Biochemist: The target is a phage tail protein: MQDIIFNWIRGDDEAETLVFTEENGEPLDFTGSRFDCDIVPFGSTSEKIHLSTDNQGILISGNEVSLIIAHEQTENVTWKEARFDLQQTTPDGKIKTWCNGKVRLQHDITRRV

The starting nanobody is: EVQVVESGGGLVQPGGSLRLSCAASGFPAGSRIARLAWYRQAPGNQHERVAIIIVDDYTLYPDSVKGRFTISRDNAKNTGYLQMNSLKSEDTAVYYCARGGPRPGGVSLEYYWGQGTQVTVSS

Predicted starting complex, target first:
């Protein structure tokens, strides 16, 4: 399981794409799976962000898994670091965690009035 | 040995158009462009991301370029593009593409950047 670091700016729309391959270089295929990703700040669970295929925060194409973060989800948060993992639920209900990592959130200087 | 090279910049009048290309070499056969982003930097400013394309051709643009810039990719040519229309003087900058590549047994992110291509919008 690999550790991943995302560097985002608070209040920006962000998108990341993770591409998963077998050791032999062959692409995996996630067709039909659900994915979930909780982004949990250090020191606070009340500000967690949940991304999933059900809420359009995660898009899947073959072995590509994209996370989509809308600006509203971070624009008012107070945290600077969070942890996350990415979990697959297969069509037959089996669960696997594919990766984990951190989000480092740089606070924006420009604010809306 | 993997290389990403931007091209297509130049001098153009306000209201004009340019199409930037992001060509990659040194990737294994069958590689795909999973995520492509374009950034720009003008002298004295920080980098600004002006386009992202990801799965299913989902795209994001900041308001400063939305409706004027279009990102695209051609996986058969291993090349990404940025179509820039209705150019303004404030679009003057060096434009960089950033592109992910595959690696065996792992998760890949955006890893490869070009050296940039200059776009100058001036009367």
């Amino acid at each position: 399981m690999q550790d991943i670091i995302f560097n985002w700016i608070r209040g920006d729309d962000e998108a990341e794409t993770l591409v998963f391959t077998e050791e032999n270089g062959e692409p995996l295929d996630f067709t039909g799976s659900r994915f979930d990703c909780d982004i949990v700040p250090f020191g606070s669970t009340s500000e967690k962000i949940h991304l999933s295929t059900d809420n359009q925060g995660i898009l899947i194409s073959g072995n590509e898994v994209s996370l989509i973060i809308a600006h509203e989800q971070t624009e008012n948060v107070t945290w600077k670091e969070a942890r996350f993992d990415l979990q697959q639920t297969t069509p037959d209900g089996k669960i696997k965690t594919w990766c984990n990592g951190k989000v480092r959130l740089q606070h924006d200087i420009t604010r809306r009035v | 040995e993997v290389q990403v090279v931007e091209s297509g910049g130049g001098l153009v009048q306000p209201g004009g158009s340019l199409r930037l290309s992001c060509a990659a070499s040194g990737f294994p056969a069958g590689s795909r462009i999973a995520r492509l982003a374009w950034y720009r930097q003008a002298p004295g400013n920080q980098h600004e991301r002006v386009a992202i394309i990801i799965v299913d051709d989902y795209t994001l643009y900041p308001d400063s370029v939305k409706g004027r810039f279009t990102i695209s990719r051609d996986n058969a040519k291993n090349t990404g593009y940025l179509q820039m229309n209705s150019l303004k003087s404030e679009d003057t900058a060096v434009y960089y593409c950033a592109r992910g590549g595959p690696r065996p047994g792992g998760v890949s992110l955006e890893y490869y950047w070009g050296q940039g291509t200059q776009v100058t919008v001036s009367s």

Structural biologist: All structures and effects on binding here are a prediction model's presumably reasonable guesses, not measurements.

Biochemist: Numbering each chain sequentially, predict the consequence of the binder edit R32->Q for target engagement.

Structural biologist: Probably weaker engagement. R32 in CDR1 forms a salt bridge with target E64, which neutral glutamine cannot make. The variant has no reliable pose, so the charge's importance is an inference. The start remains the baseline.

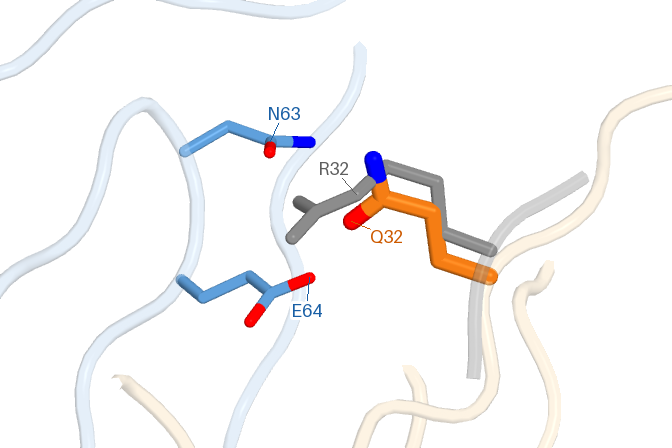
R32->Q is shown near target N63 and E64, with the old side chain gray, the new one orange and target residues blue. Here and below, any dashes link polar atoms that lie close in one sampled model; a bond that most other predictions lack is treated as absent in the text.

Biochemist: How's binding affected by R103->L with V107->P?

Structural biologist: Negatively, the prediction says. In CDR3, the backbone of R103 hydrogen-bonds to target T21, and that of V107 to target Q2, while the valine rests against target I4, L18 and F20. The variant cannot be placed confidently, and neither edit can be blamed alone.

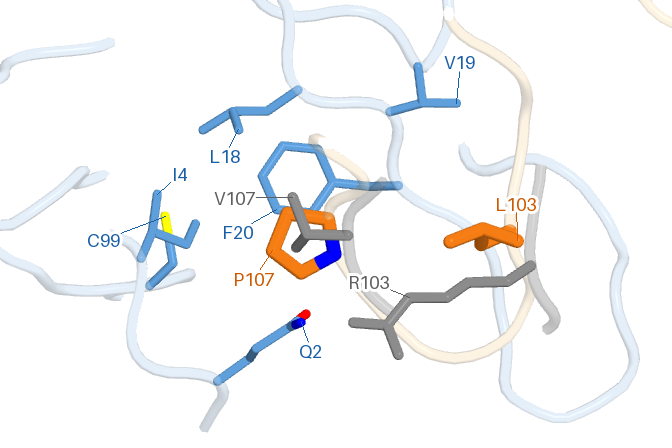
R103->L and V107->P appear with target Q2, I4, L18 and F20.

Biochemist: Would Y58->L with S108->V hurt the binder's grip?

Structural biologist: Yes, it is expected to weaken binding. Y58 in CDR2 lies against target L59 and I68, and S108 in CDR3 pairs backbone to backbone with target V19. Either contact might suffer, but the new pose is too uncertain to tell.

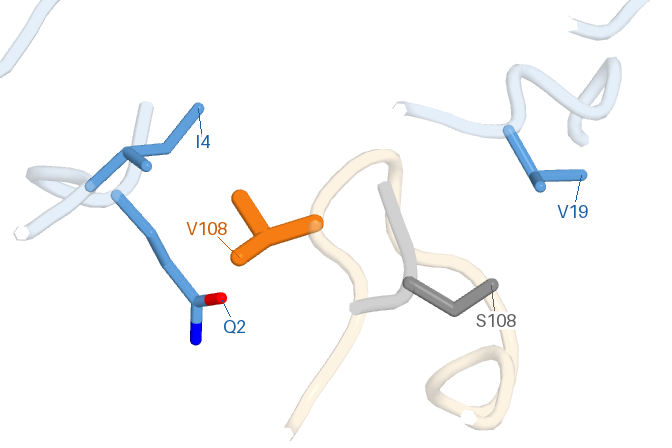
S108->V is shown beside target Q2, I4 and V19.

Biochemist: With D56->L, is binding tightened or loosened?

Structural biologist: Tightened, by the look of the prediction. D56 in CDR2 has no stable target contact, and leucine only grazes target L59, I60 and S61. The benefit may come from removing a charge beside a partly hydrophobic strand. This becomes the baseline.

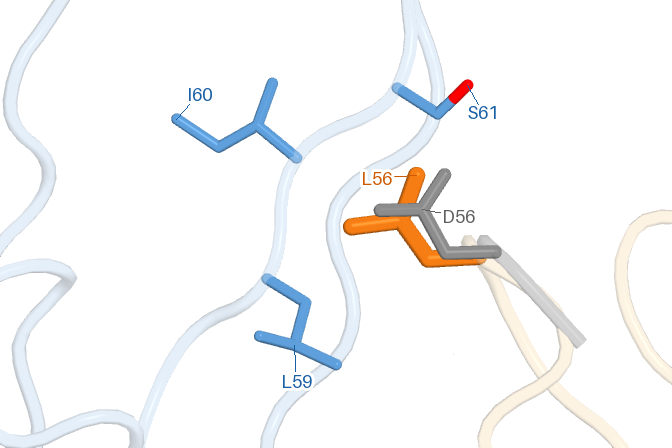
D56->L is shown beside target L59, I60 and S61.

Biochemist: Predict the consequence of I54->V with S108->L.

Structural biologist: Probably stronger engagement. In CDR2, the smaller V54 keeps target A15 and S66 but lets go of I68. L108 trades serine's backbone bond to target V19 for packing against target Q2 and I4.

Nearby, binder V107 takes over that backbone pairing, V55 gains a backbone hydrogen bond to target S66, and L109 meets target T17. Binder R35 loses target E16, and V107 loses target L18. The interface seems to resettle, with neither edit separately creditable. Both join the baseline.

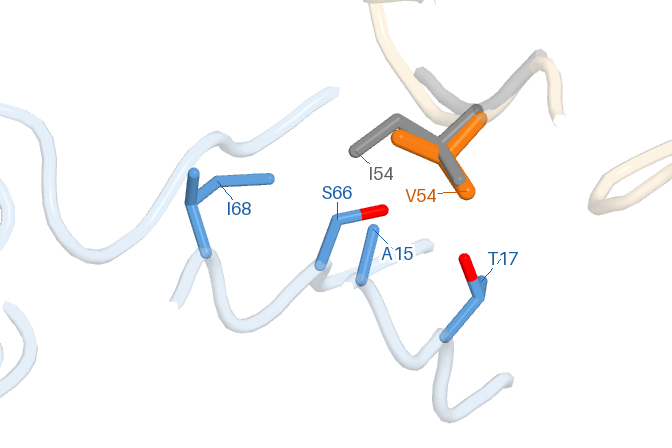
I54->V appears with target A15, T17, S66 and I68.

Biochemist: How's binding affected by L56->W?

Structural biologist: Negatively, as modelled. Where leucine only brushes the strand, tryptophan lies against target I60 and S61 and hydrogen-bonds to the I60 backbone. However, binder L60 loses target A15, so accommodating the ring may cost fit elsewhere. L56 stays.

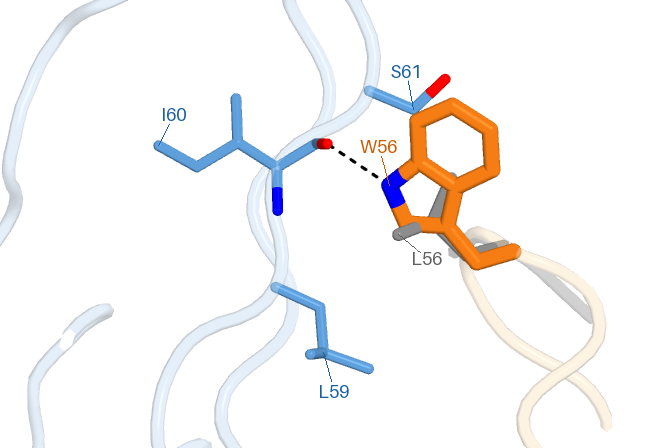
L56->W is drawn with target L59, I60 and S61.

Biochemist: Would V54->F with R103->Y hurt the grip?

Structural biologist: Yes, predicted binding weakens greatly. Binder V54 fits against target A15 and S66, while R103 now only skims target Q2. No dependable pose emerges. Crowding at 54 is plausible, but this trial cannot separate the edits.

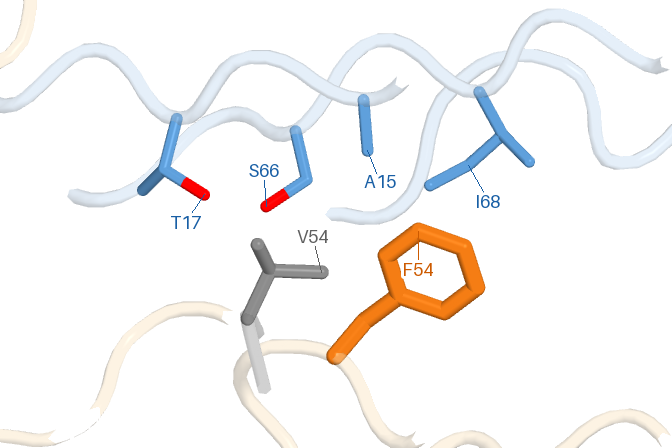
V54->F is shown among target A15, T17, S66 and I68.

Biochemist: With V107->P alone, is binding tightened or loosened?

Structural biologist: Tightened, going by the prediction. Proline keeps valine's backbone bond to target V19 and its contact with F20, and adds target I4 and L18. Binder P102 also meets target V19, although A34 slips from target E64.

The ring may hold CDR3 in a shape suited to this hydrophobic patch. The same edit fares worse alongside R103->L on the starting design, so context appears to matter. P107 joins the baseline.

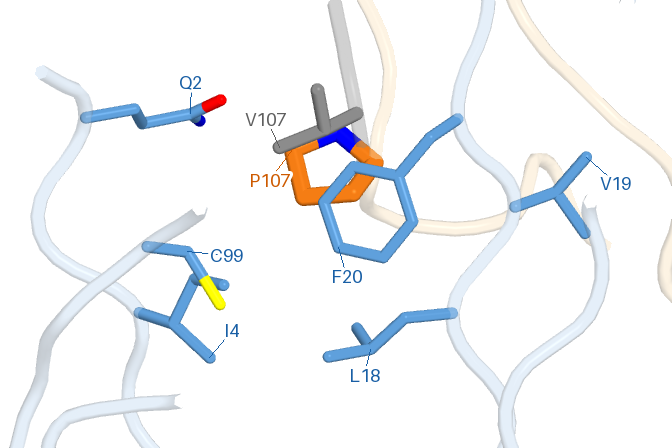
V107->P appears with target I4, L18, V19 and F20.

Biochemist: Predict the consequence of L56->Y with L108->S.

Structural biologist: Probably much weaker engagement. Tyrosine turns a light touch into packing along target L59, I60 and S61, with a hydrogen bond to the I60 backbone. Serine gives up target I4 for backbone pairing with target V19.

Binder A34, R103 and P104 gain contacts, but V55 loses target I60 and its bond to target S66, and P102 leaves target V19. The losses presumably outweigh the gains, though either edit could be responsible.

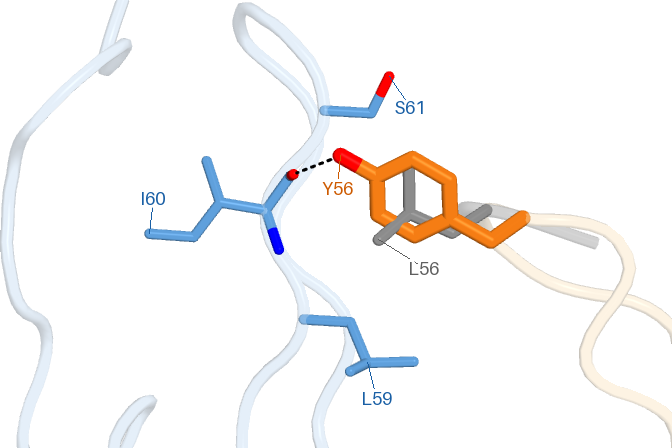
L56->Y is shown beside target L59, I60 and S61.

Biochemist: How's binding affected by L60->Y?

Structural biologist: Negatively, in the prediction. L60 in CDR2 spans target D13, E14 and A15. Tyrosine touches and hydrogen-bonds to D13 alone, while binder L56 gains target S61. A new polar bond seems a poor trade for leucine's broader fit.

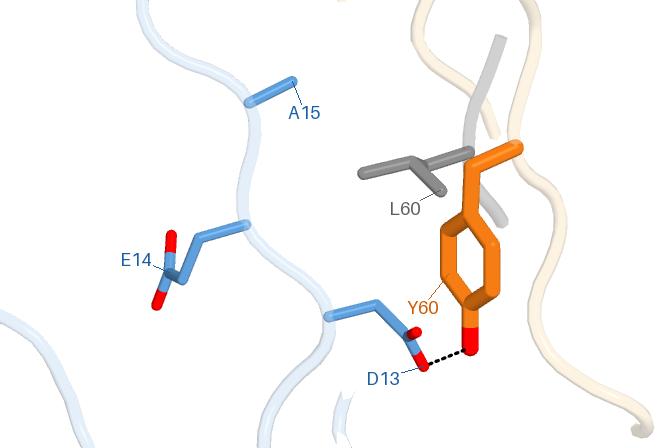
L60->Y is drawn with target D13, E14 and A15.

Biochemist: Would L109->Q hurt the grip?

Structural biologist: Yes, weaker binding is expected. L109 in CDR3 covers target T17 and V19, whereas glutamine sits against target I4 and bonds to the I5 backbone. Binder L108 loses target I4 and P102 loses target V19, though A34 and L56 gain contacts. The polar side chain appears to disrupt the loop's hydrophobic packing.

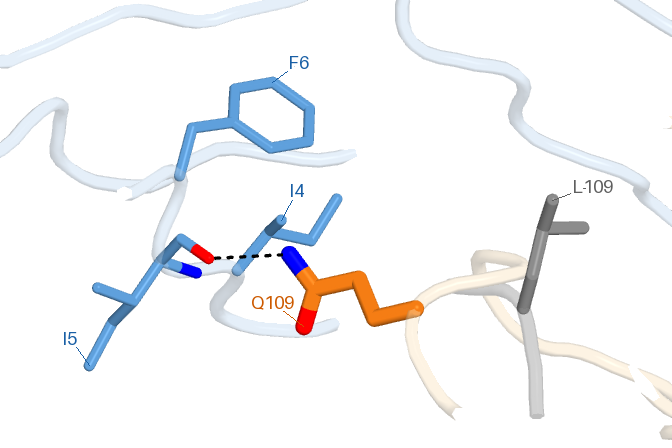
L109->Q is shown near target I4, I5 and F6, with the old binder laid onto the new pose.

Biochemist: With Y58->D, is binding tightened or loosened?

Structural biologist: Greatly loosened, as modelled. Tyrosine covers target L59 and I68, but aspartate hardly reaches L59. Binder V54, V55 and P102 also lose target A15, I60 and V19, respectively. A short, charged side chain is probably ill suited to this greasy surface.

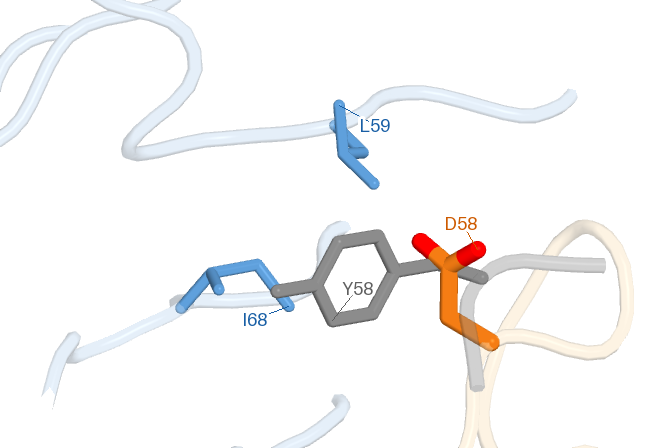
Y58->D appears beside target L59 and I68.

Biochemist: Predict the consequence of A34->K.

Structural biologist: Probably much weaker engagement. A34 in CDR1 just grazes target T17, V19 and E64. Lysine presses against the latter two and forms a salt bridge with E64, yet binder V55 loses target I60 and P102 loses target V19. Fitting a long, charged side chain here may cost more than the bridge returns.

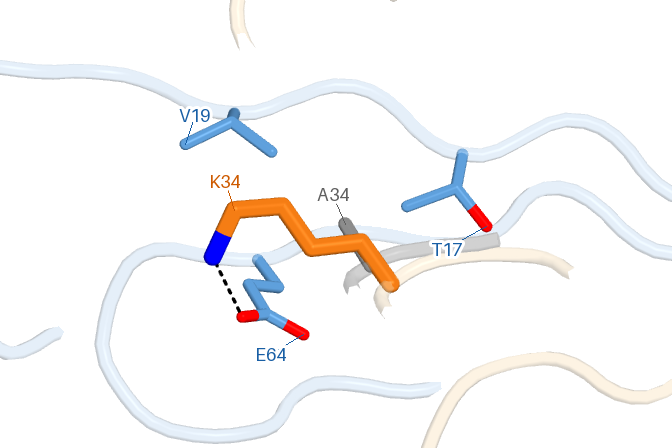
A34->K is shown with target T17, V19 and E64.

Biochemist: How's binding affected by A34->I?

Structural biologist: It isn't, really, according to the prediction. Isoleucine makes fuller contact with target V19 and E64, and binder R35 gains a salt bridge to target E14. Meanwhile P102 loses target V19 and P107 loses target I4. These seem to cancel, suggesting that added bulk alone doesn't explain lysine's result. The baseline keeps A34.

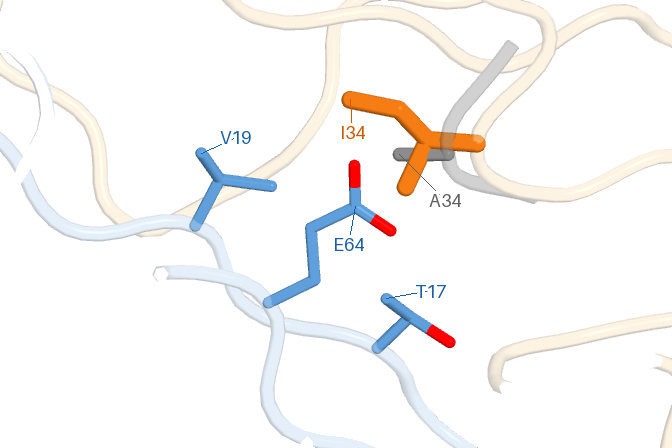
A34->I is shown with target T17, V19 and E64.

Biochemist: Would A34->K with Y58->V hurt the grip?

Structural biologist: Yes, predicted binding falls sharply. The edits replace a lightly touching alanine and the ring covering target L59 and I68. There is no trustworthy pose to interpret, and since lysine alone does much harm, valine's share is unknown.

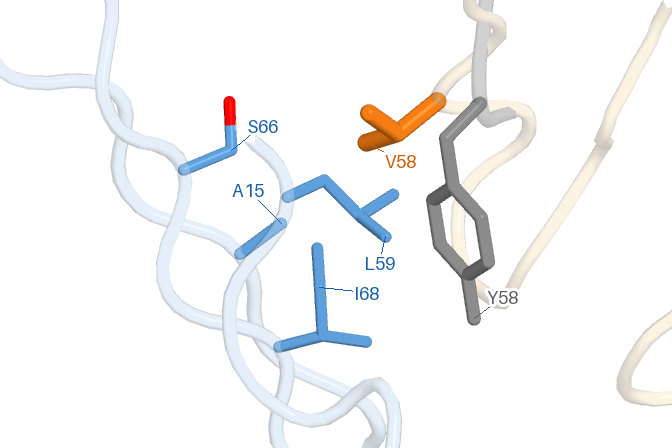
Y58->V appears among target A15, L59, S66 and I68.

Biochemist: With I52->F, is binding tightened or loosened?

Structural biologist: Loosened, by the look of the model. I52 in CDR2 makes no consistent target contact, while phenylalanine reaches target E14 and A15. Binder L56 gains target S61, and P107 exchanges target I4 for Q2. That exchange may be costly, but the contacts don't clearly explain the result.

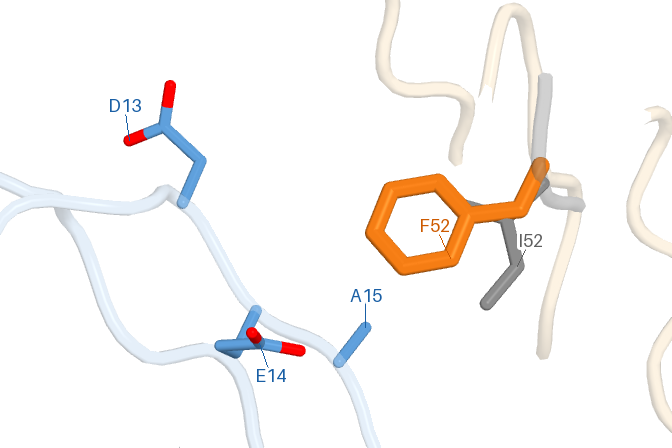
I52->F is drawn with target D13, E14 and A15.

Biochemist: Predict the consequence of V54->F alone.

Structural biologist: Probably much weaker engagement. Phenylalanine keeps target A15 and S66 and adds I68, while binder L56 gains target S61 and R103 bonds to target Q2. But V55 loses its backbone hydrogen bond to target S66, suggesting that the ring props CDR2 away from the strand.

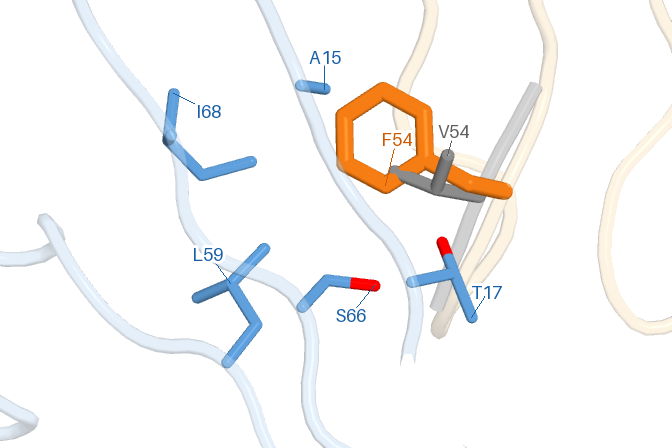
V54->F appears among target A15, L59, S66 and I68.

Biochemist: How's binding affected by V54->L with G105->L?

Structural biologist: Very negatively, the prediction says. Binder V54 sits against target A15 and S66, and G105 in CDR3 has no lasting contact in the baseline. Leucine might crowd the former site or restrict the loop at the latter, but the pose is uncertain and neither edit is isolated.

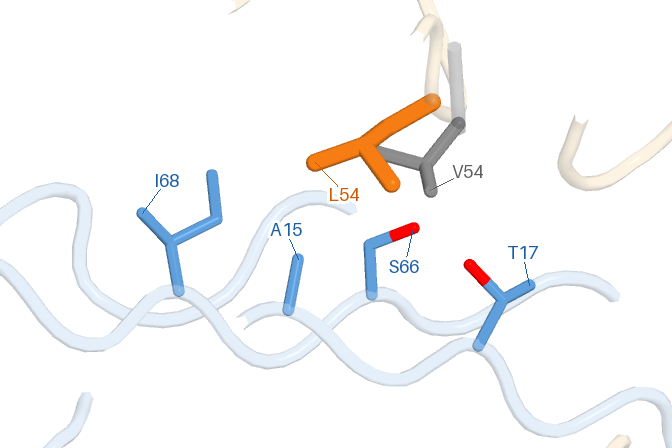
V54->L is shown among target A15, T17, S66 and I68.

Biochemist: Which design ranks best overall?

Structural biologist: The one carrying I54->V, D56->L, V107->P and S108->L. It has a confidently modelled interface and is predicted to bind far better than the start.

Its sequence is: EVQVVESGGGLVQPGGSLRLSCAASGFPAGSRIARLAWYRQAPGNQHERVAIIVVLDYTLYPDSVKGRFTISRDNAKNTGYLQMNSLKSEDTAVYYCARGGPRPGGPLLEYYWGQGTQVTVSS

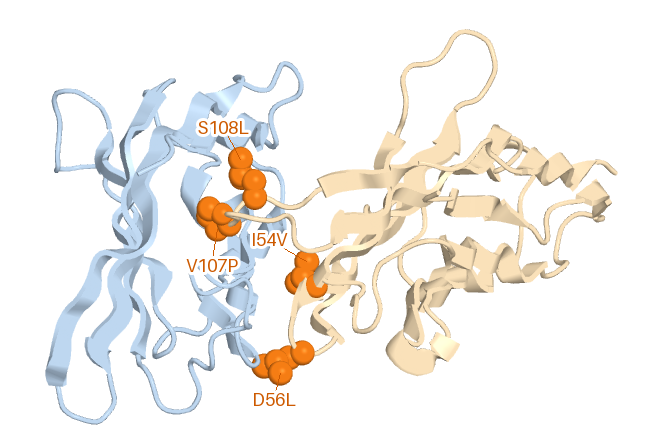
The whole final complex is shown with the target pale blue, the binder pale orange and side chains that differ from the start as orange spheres.

Biochemist: What does this target want from a binder?

Structural biologist: The predictions favor closely fitted hydrophobic side chains around backbone hydrogen bonds. In CDR2, that means a compact V54 against target A15 and S66, V55 with its backbone bonded to target S66, and leucine at 56. An aromatic Y58 covers target L59 and I68, and L60 spans target D13 to A15.

In CDR3, they favor P107 against target I4, L18 and F20, its backbone paired with target V19. Binder L108 covers target I4, while P102 and L109 meet target V19.

Arginines supply polar contacts. Binder R32 pairs with target E64, R35 bonds to the backbone of target A15, and framework R49 engages target D13 and E14, although only R32 is varied here.

The predictions disfavor aromatic rings at binder positions 52, 54, 56 and 60, lysine at 34, aspartate at 58, and glutamine at 32 or 109. Several of those add a hydrogen bond or salt bridge and still rank lower, so a new contact should be weighed against the packing and backbone bonds it displaces.